Our target was the Fido domain of the probable protein adenylyltransferase aq_aa38 from Aquifex aeolicus.

Target sequence: VSEALILWIYENLWKGFNVPKGYRKSDMVIFGAKFSPPPPYVVPNLIRTIVNWLRNEKTIDVVKKSIIFHTLFEVIHPFPDGNGRVGRILLNAILVENGLLNVAFRNREKYISALREAEEGAIVVVEKLSR

Starting nanobody, numbered sequentially along its chain: EVQLLESGGGEVQPGGSLRLSCAASGFTFSSYAMSWYRQAPGKQREWVSTILSDGSTKYAESVKGRFTISRDNAKNTLYLQMSSLRAEDTAVYYCAATTKESGKSMKIGPEYMDYWGQGTLVTVKP

Modelled complex:
């Protein structure tokens, strides 16, 4: 996973539509979420930071690492639209690359619980990094 | 012709309360996301709160817990109940409308709103 791949997925998702390329330029809100996405000017640095972390972190189990990356991505909310779909594509790509796609289905309750815990942590991390 | 007409502004002491109203006409009110924005002197217009057509609400962090947005679709009216008012809440408050939300996500820059009111002044005395 790289920053270039993330941008490519977003732009390919919207290929043929009149949608802005690249990261969002506006503040956003997400109805139903208990967090607010960071200001647009920090988004490129935050994305580079979590991609570098994903690439260099070797001590955390891959399923846990992919969950942490996915929740950080969704809290950052880097695109004007399609963040959920891009995030799911990236999560699935990490899991497939490591032969782990079916793990989430066998341990659904444990997987969902891990997502909720990761979201709480990701909100705190993104808020601190956005200062 | 679309009109958004704010009312209910005025002077209030710190810790006080005010209720703003925005009367809407010229469009299908129940189909729009309705928002409040505010602009203090010398500052950029900032988002305060939004209520979607389905009644879902969101608030700027600076007003969360103190302000309540609501709508009455039968009266085509948007409300903002403000309480625990502070000096930094002093601003002209604007009603705005859009249908441009994307699922549960919404861009909150002023340029994404379709219609604007003229504003009502709220002054919280020092």
């Amino acid at each position: 996973v790289s920053e270039a791949l993330i941008l490519w997925i977003y732009e390919n998702l919207w290929k043929g539509f009149n949608v802005p390329k690249g990261y969002r330029k506006s503040d956003m809100v997400i109805f139903g979420a208990k967090f607010s996405p960071p200001p647009p000017y920090v988004v490129p640095n935050l994305i580079r930071t979590i991609v570098n972390w994903l690439r260099n972190e070797k001590t955390i189990d891959v399923v846990k690492k992919s969950i942490i990356f996915h929740t950080l991505f969704e809290v950052i909310h880097p695109f004007p639209d399609g963040n959920g779909r891009v995030g799911r594509i990236l999560l699935n790509a990490i899991l497939v690359e490591n032969g782990l796609l079916n793990v989430a289905f066998r341990n659904r309750e444990k997987y969902i619980s891990a997502l909720r815990e990761a979201e709480e942590g990701a909100i705190v991390v993104v808020e601190k990094l956005s200062r | 012709e679309v009109q958004l007409l704010e009312s209910g502004g005025g002077e209030v002491q710190p810790g006080g309360s005010l209720r703003l109203s925005c009367a809407a006409s010229g469009f299908t009110f129940s189909s729009y996301a309705m928002s409040w924005y505010r602009q203090a002197p010398g500052k950029q217009r900032e988002w305060v709160s939004t209520i979607l057509s389905d009644g879902s609400t969101k608030y700027a962090e600076s007003v969360k817990g103190r302000f309540t947005i609501s709508r009455d679709n039968a009266k085509n009216t948007l409300y903002l109940q403000m309480s625990s008012l502070r000096a930094e809440d002093t601003a002209v408050y604007y009603c705005a409308a859009t249908t441009k939300e994307s699922g549960k996500s919404m861009k909150i820059g002023p340029e994404y709103m379709d219609y604007w009111g003229q504003g009502t002044l709220v002054t919280v005395k020092p």

Every structure and outcome here came from a computational prediction, and none from a laboratory measurement.

## Positions 56 and 104

We began with two binder swaps, S to V at position 56 in CDR2 and K to F at position 104 in CDR3. S56 had rested against target F31, while K104 had hydrogen-bonded to it, backbone to backbone. In the prediction, the pair likely disfavored complex formation.

Both contacts survived, but binder S102 lost its hydrogen bond to target D81, and binder Y112 left target S26. Those losses may explain the result, though neither swap was tested alone. The start remained our working design.

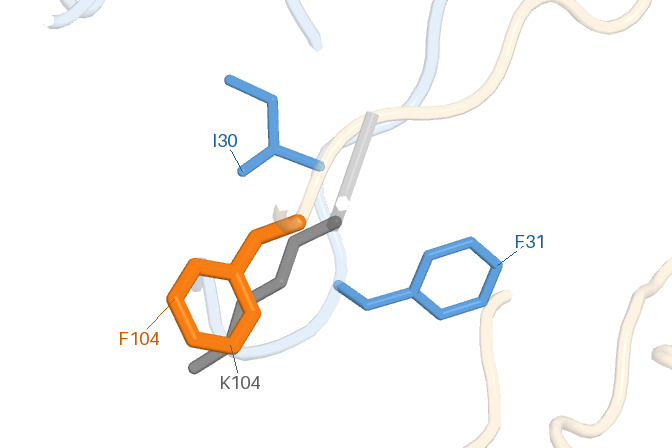
K to F at position 104 beside target I30 and F31, with the old side chain gray, the new one orange and target residues blue. In every panel, a dashed line is a polar contact in that particular model; the description keeps to bonds found in a majority of the models.

## Positions 107 and 108

Next, in CDR3, came K to I at position 107 and I to K at position 108. K107 had touched target M28; I108 had lain against target D27 and V29, with a backbone hydrogen bond to D27. Carrying both, the binder was impaired in predicted binding relative to the working design.

I107 additionally reached target R24, S26 and P80, and K108 added M28. Placing a charge beside hydrophobic V29 perhaps outweighed those gains. Neither swap was kept.

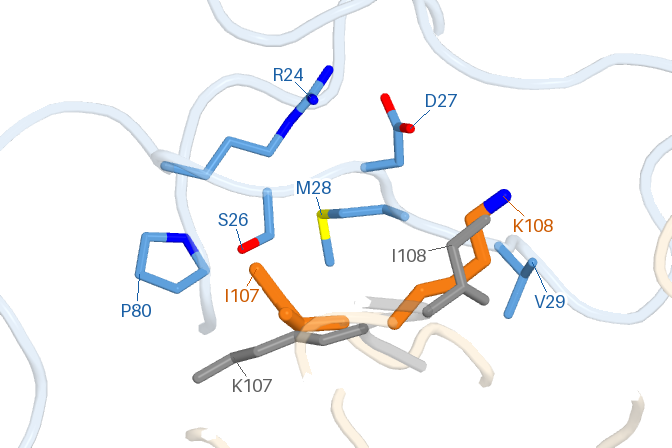
K to I at position 107 and I to K at position 108, with target R24, S26, D27, M28, V29 and P80.

## Positions 50 and 106

This variant combined T to L at position 50 in CDR2 with M to Y at position 106 in CDR3. T50 had touched target F31, and M106 had paired with the backbone of target V29. All told, the variant was predicted to bind about as well as the working design, which stayed.

Both new side chains met F31, but hydrogen bonds from binder K58 to target A33 and binder S102 to target D81 disappeared. Gains and losses may have cancelled.

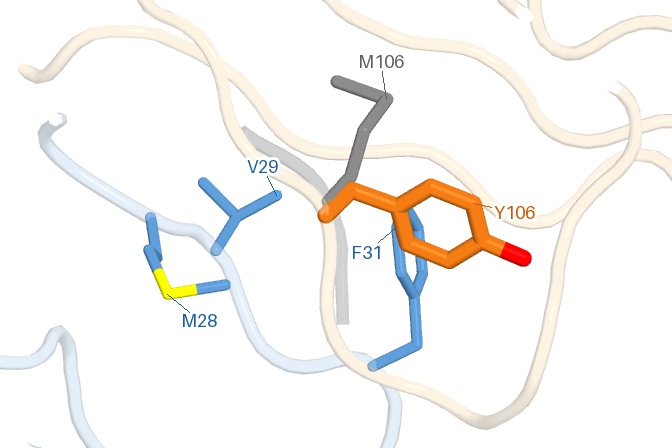
M to Y at position 106, with target M28, V29 and F31.

## Positions 56 and 107

Then came S to G at position 56 and K to Y at position 107, whose old residues had touched target F31 and M28, respectively. This binder roughly matched the working design in modelled binding and was set aside.

Y107 spread across target R24, S26, M28 and P80, while G56, lacking a side chain, only grazed F31. One change possibly offset the other.

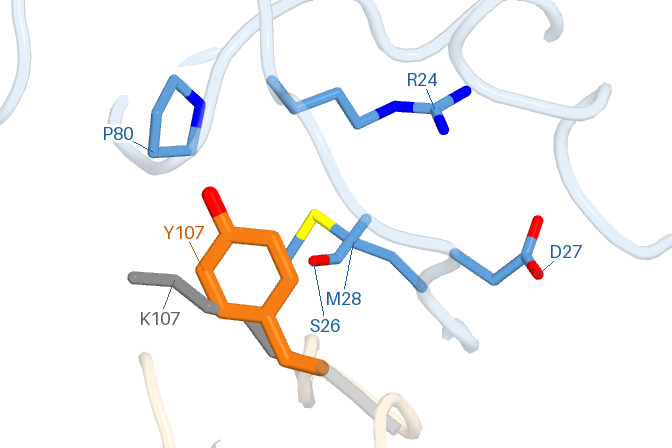
K to Y at position 107, with target R24, S26, D27, M28 and P80.

## Position 107

A single swap, K to F at position 107, replaced the lysine lying against target M28. By the prediction, it likely favored complex formation.

The ring covered target R24, S26, M28 and P80, and binder Y112 gained a hydrogen bond to S26. Phenylalanine probably fitted this patch better than the flexible, charged lysine. F107 entered the working design.

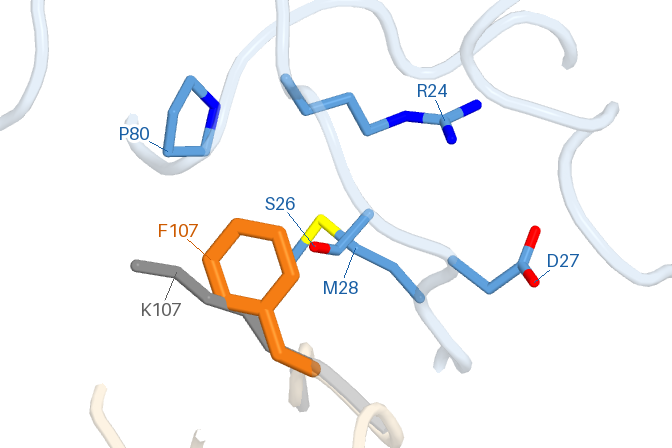
K to F at position 107, with target R24, S26, D27, M28 and P80.

## Position 105

Nearby in CDR3, S to Y at position 105 replaced a serine hydrogen-bonded to target H77. With it, the binder was greatly impaired in predicted binding relative to the working design.

Y105 leaned on target M28, I30 and H77 without that hydrogen bond. Binder K104 gained a salt bridge to target E119, while binder Y112 lost its bond to target S26. The bulky ring may have unsettled this version of the loop, and serine stayed.

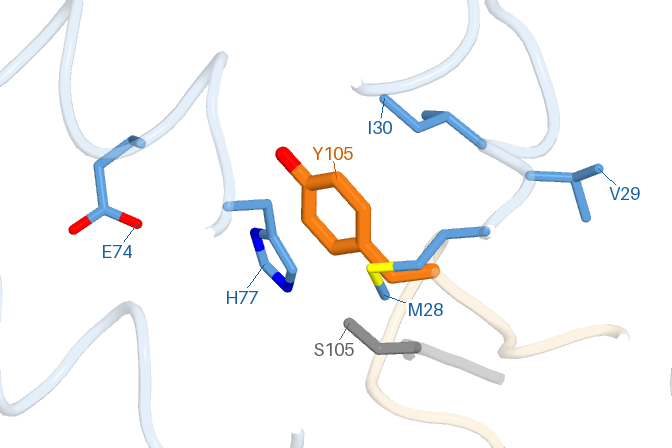
S to Y at position 105, with target M28, V29, I30, E74 and H77.

## Positions 106 and 111

Still in CDR3, M to F at position 106 came with E to T at position 111. M106 had bonded to the backbone of target V29, and E111 to target S26. Overall, this variant was expected to bind far more weakly, and it was dropped.

F106 kept the backbone bond and added packing against target V29 and F31, but T111 found no lasting contact. Either the lost S26 bond or the ring's bulk could have been responsible.

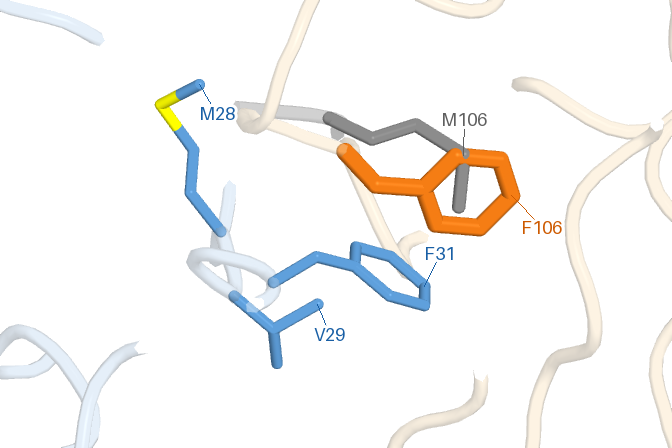
M to F at position 106, with target M28, V29 and F31.

## Positions 57 and 108

Here the swaps were T to V at position 57 in CDR2 and I to H at position 108. T57 had merely brushed target F31, whereas I108 had sat against target D27 and V29. This binder fell far short of the working design in computed binding and was discarded.

Its placement on the target was too uncertain for contacts to explain why.

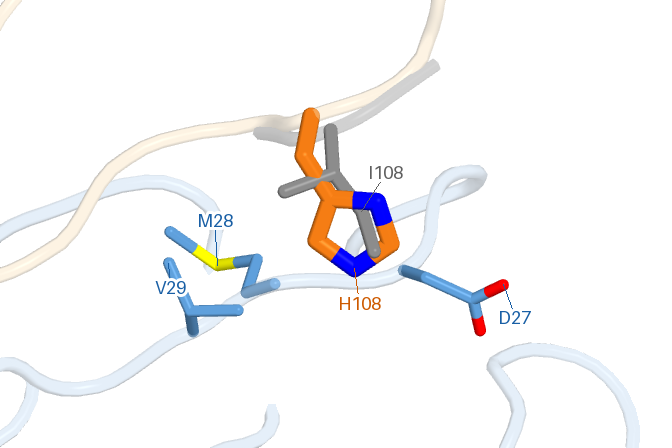
I to H at position 108, with target D27, M28 and V29.

## Positions 104 and 107

The next variant paired K to G at position 104 with F to N at position 107. K104 had bonded to the backbone of target F31, and F107 had covered target R24, S26, M28 and P80. Together, the swaps were predicted to favor complex formation slightly.

G104 preserved the backbone bond. N107 covered less surface, but retained M28 and hydrogen-bonded to the backbone of P80. That bond, glycine's flexibility, or both may have helped. Both swaps joined the working design.

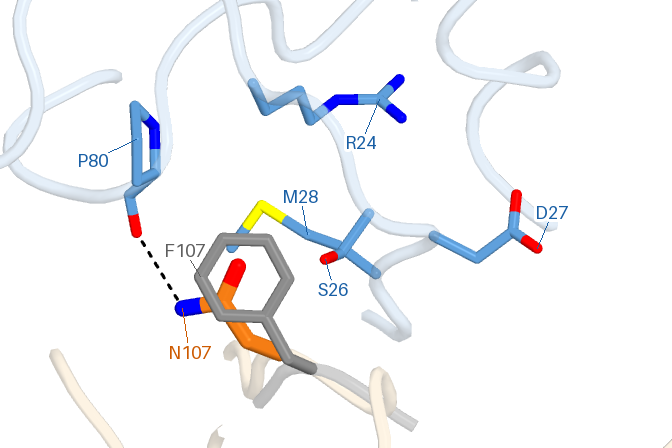
F to N at position 107, with target R24, S26, D27, M28 and P80.

## Position 57

Back in CDR2, T to I at position 57 altered a residue that scarcely reached target F31. Carrying it, the binder was essentially unchanged in predicted binding.

Isoleucine stayed just as peripheral, which probably explains the indifference, while target S26 traded binder E111 for N107 as a hydrogen-bond partner. The working design kept threonine.

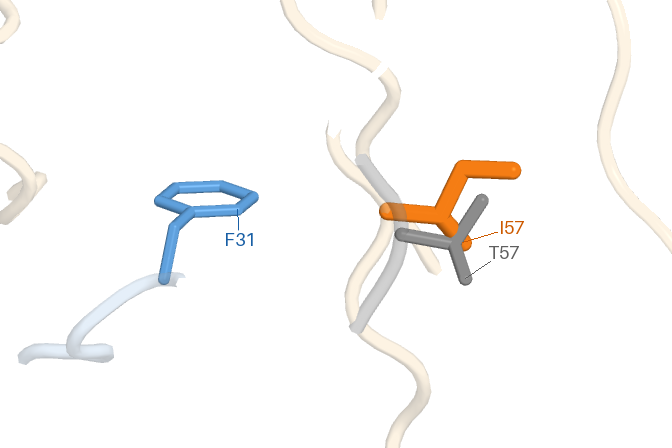
T to I at position 57, with target F31.

## Position 108

With I to R at position 108, arginine replaced the isoleucine resting on target D27 and V29. All told, this variant was predicted to bind far more weakly.

Yet R108 kept those contacts, added target M28 and formed a salt bridge with D27, so the contacts alone did not explain the drop. Partly burying a long, charged side chain may have cost more than the bridge returned. Isoleucine stayed.

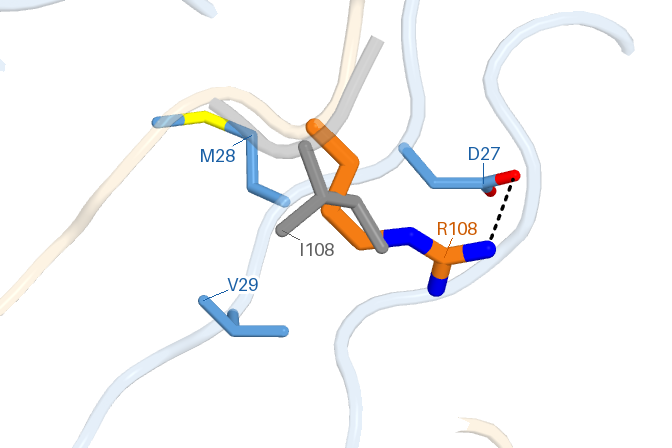
I to R at position 108, with target D27, M28 and V29.

## Position 107 revisited

Next, N to Y at position 107 replaced the asparagine that touched target M28 and bonded to target P80. This binder underperformed the working design in modelled binding and was not carried forward.

Tyrosine covered target R24, S26, M28 and P80 but gave up the hydrogen bond. In this loop, a well-placed amide seemed worth more than broader coverage.

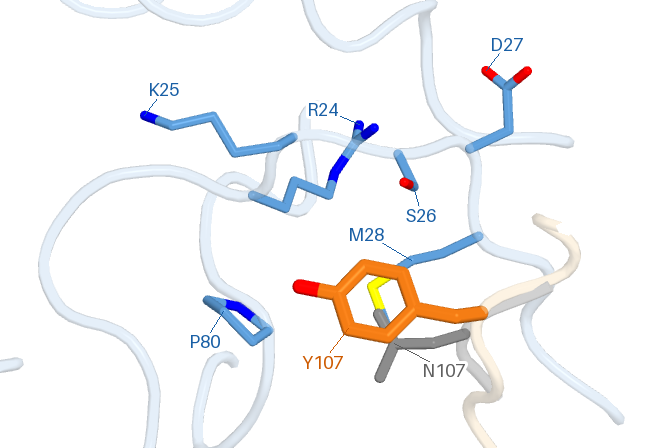
N to Y at position 107, with target R24, K25, S26, D27, M28 and P80.

## Position 105 revisited

The swap of S to Y at position 105 returned, now alongside binder G104 and N107. Serine had touched target I30 and hydrogen-bonded to target H77. As modelled, the swap likely left complex formation about the same.

Y105 again met target M28, I30 and H77 without the hydrogen bond. Its altered neighbors may have accommodated the ring more easily, suggesting that a swap's cost depended on its surroundings. The working design retained serine.

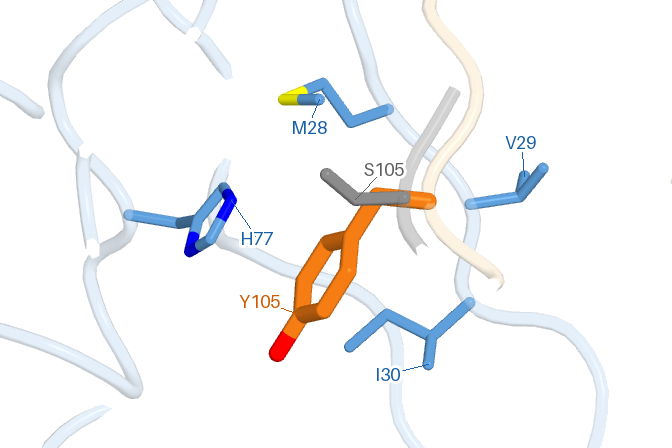
S to Y at position 105, with target M28, V29, I30 and H77.

## Position 112

Farther along CDR3, Y to W at position 112 replaced a tyrosine that only skimmed target P20, S26 and P80. Carrying it, the binder was slightly improved in predicted binding over the working design.

Tryptophan settled against both prolines and hydrogen-bonded to S26. Its larger ring probably closed a gap, and the swap was kept.

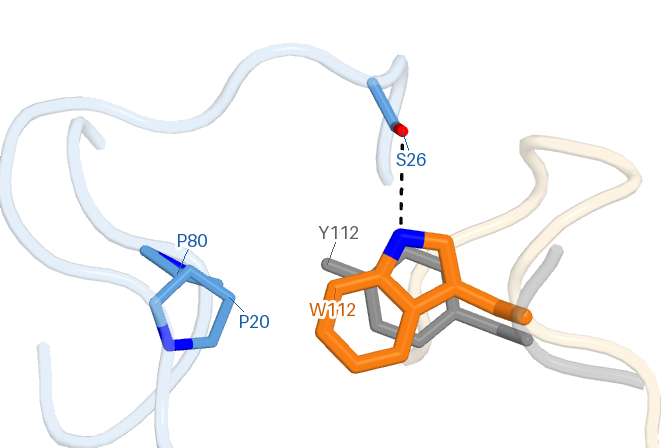
Y to W at position 112, with target P20, S26 and P80.

## What the predictions favored

The best design overall carried G104, N107 and W112. It ranked far above the start in predicted binding, with moderate confidence in its modelled interface.

Final sequence: EVQLLESGGGEVQPGGSLRLSCAASGFTFSSYAMSWYRQAPGKQREWVSTILSDGSTKYAESVKGRFTISRDNAKNTLYLQMSSLRAEDTAVYYCAATTKESGGSMNIGPEWMDYWGQGTLVTVKP

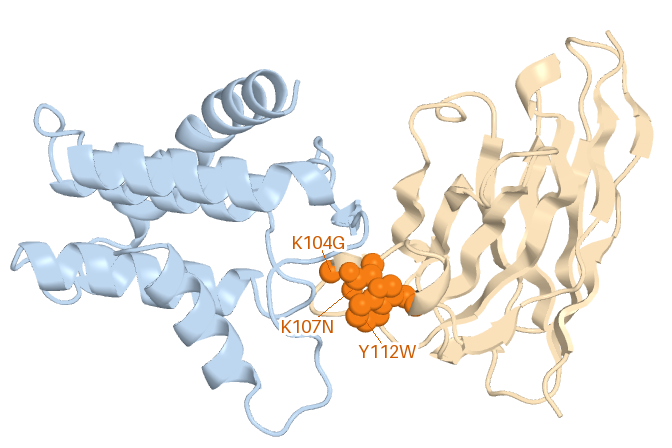
The whole final complex, with the target pale blue, the binder pale orange and side chains that differ from the start as orange spheres.

So what did this target want? The predictions favored a CDR3 whose backbone at positions 104, 106 and 108 paired with target F31, V29 and D27. Around it, binder framework residue W47 and CDR2 residues T50, L52, S56 and K58 covered the target's hydrophobic V29 and F31, while small, polar S102 and S105 bonded to target D81 and H77.

Among binder side chains, they favored hydrophobic isoleucine at 108, hydrogen-bonding asparagine at 107 together with glycine at 104, and, slightly, tryptophan at 112. With lysine at 104, phenylalanine also served at 107.

They argued against lysine, histidine or arginine at 108, although only arginine was tested alone, and against combining F106 with T111. Tyrosine at 105 was tolerated at best. Across the series, extra contacts alone were a poor guide to stronger predicted binding.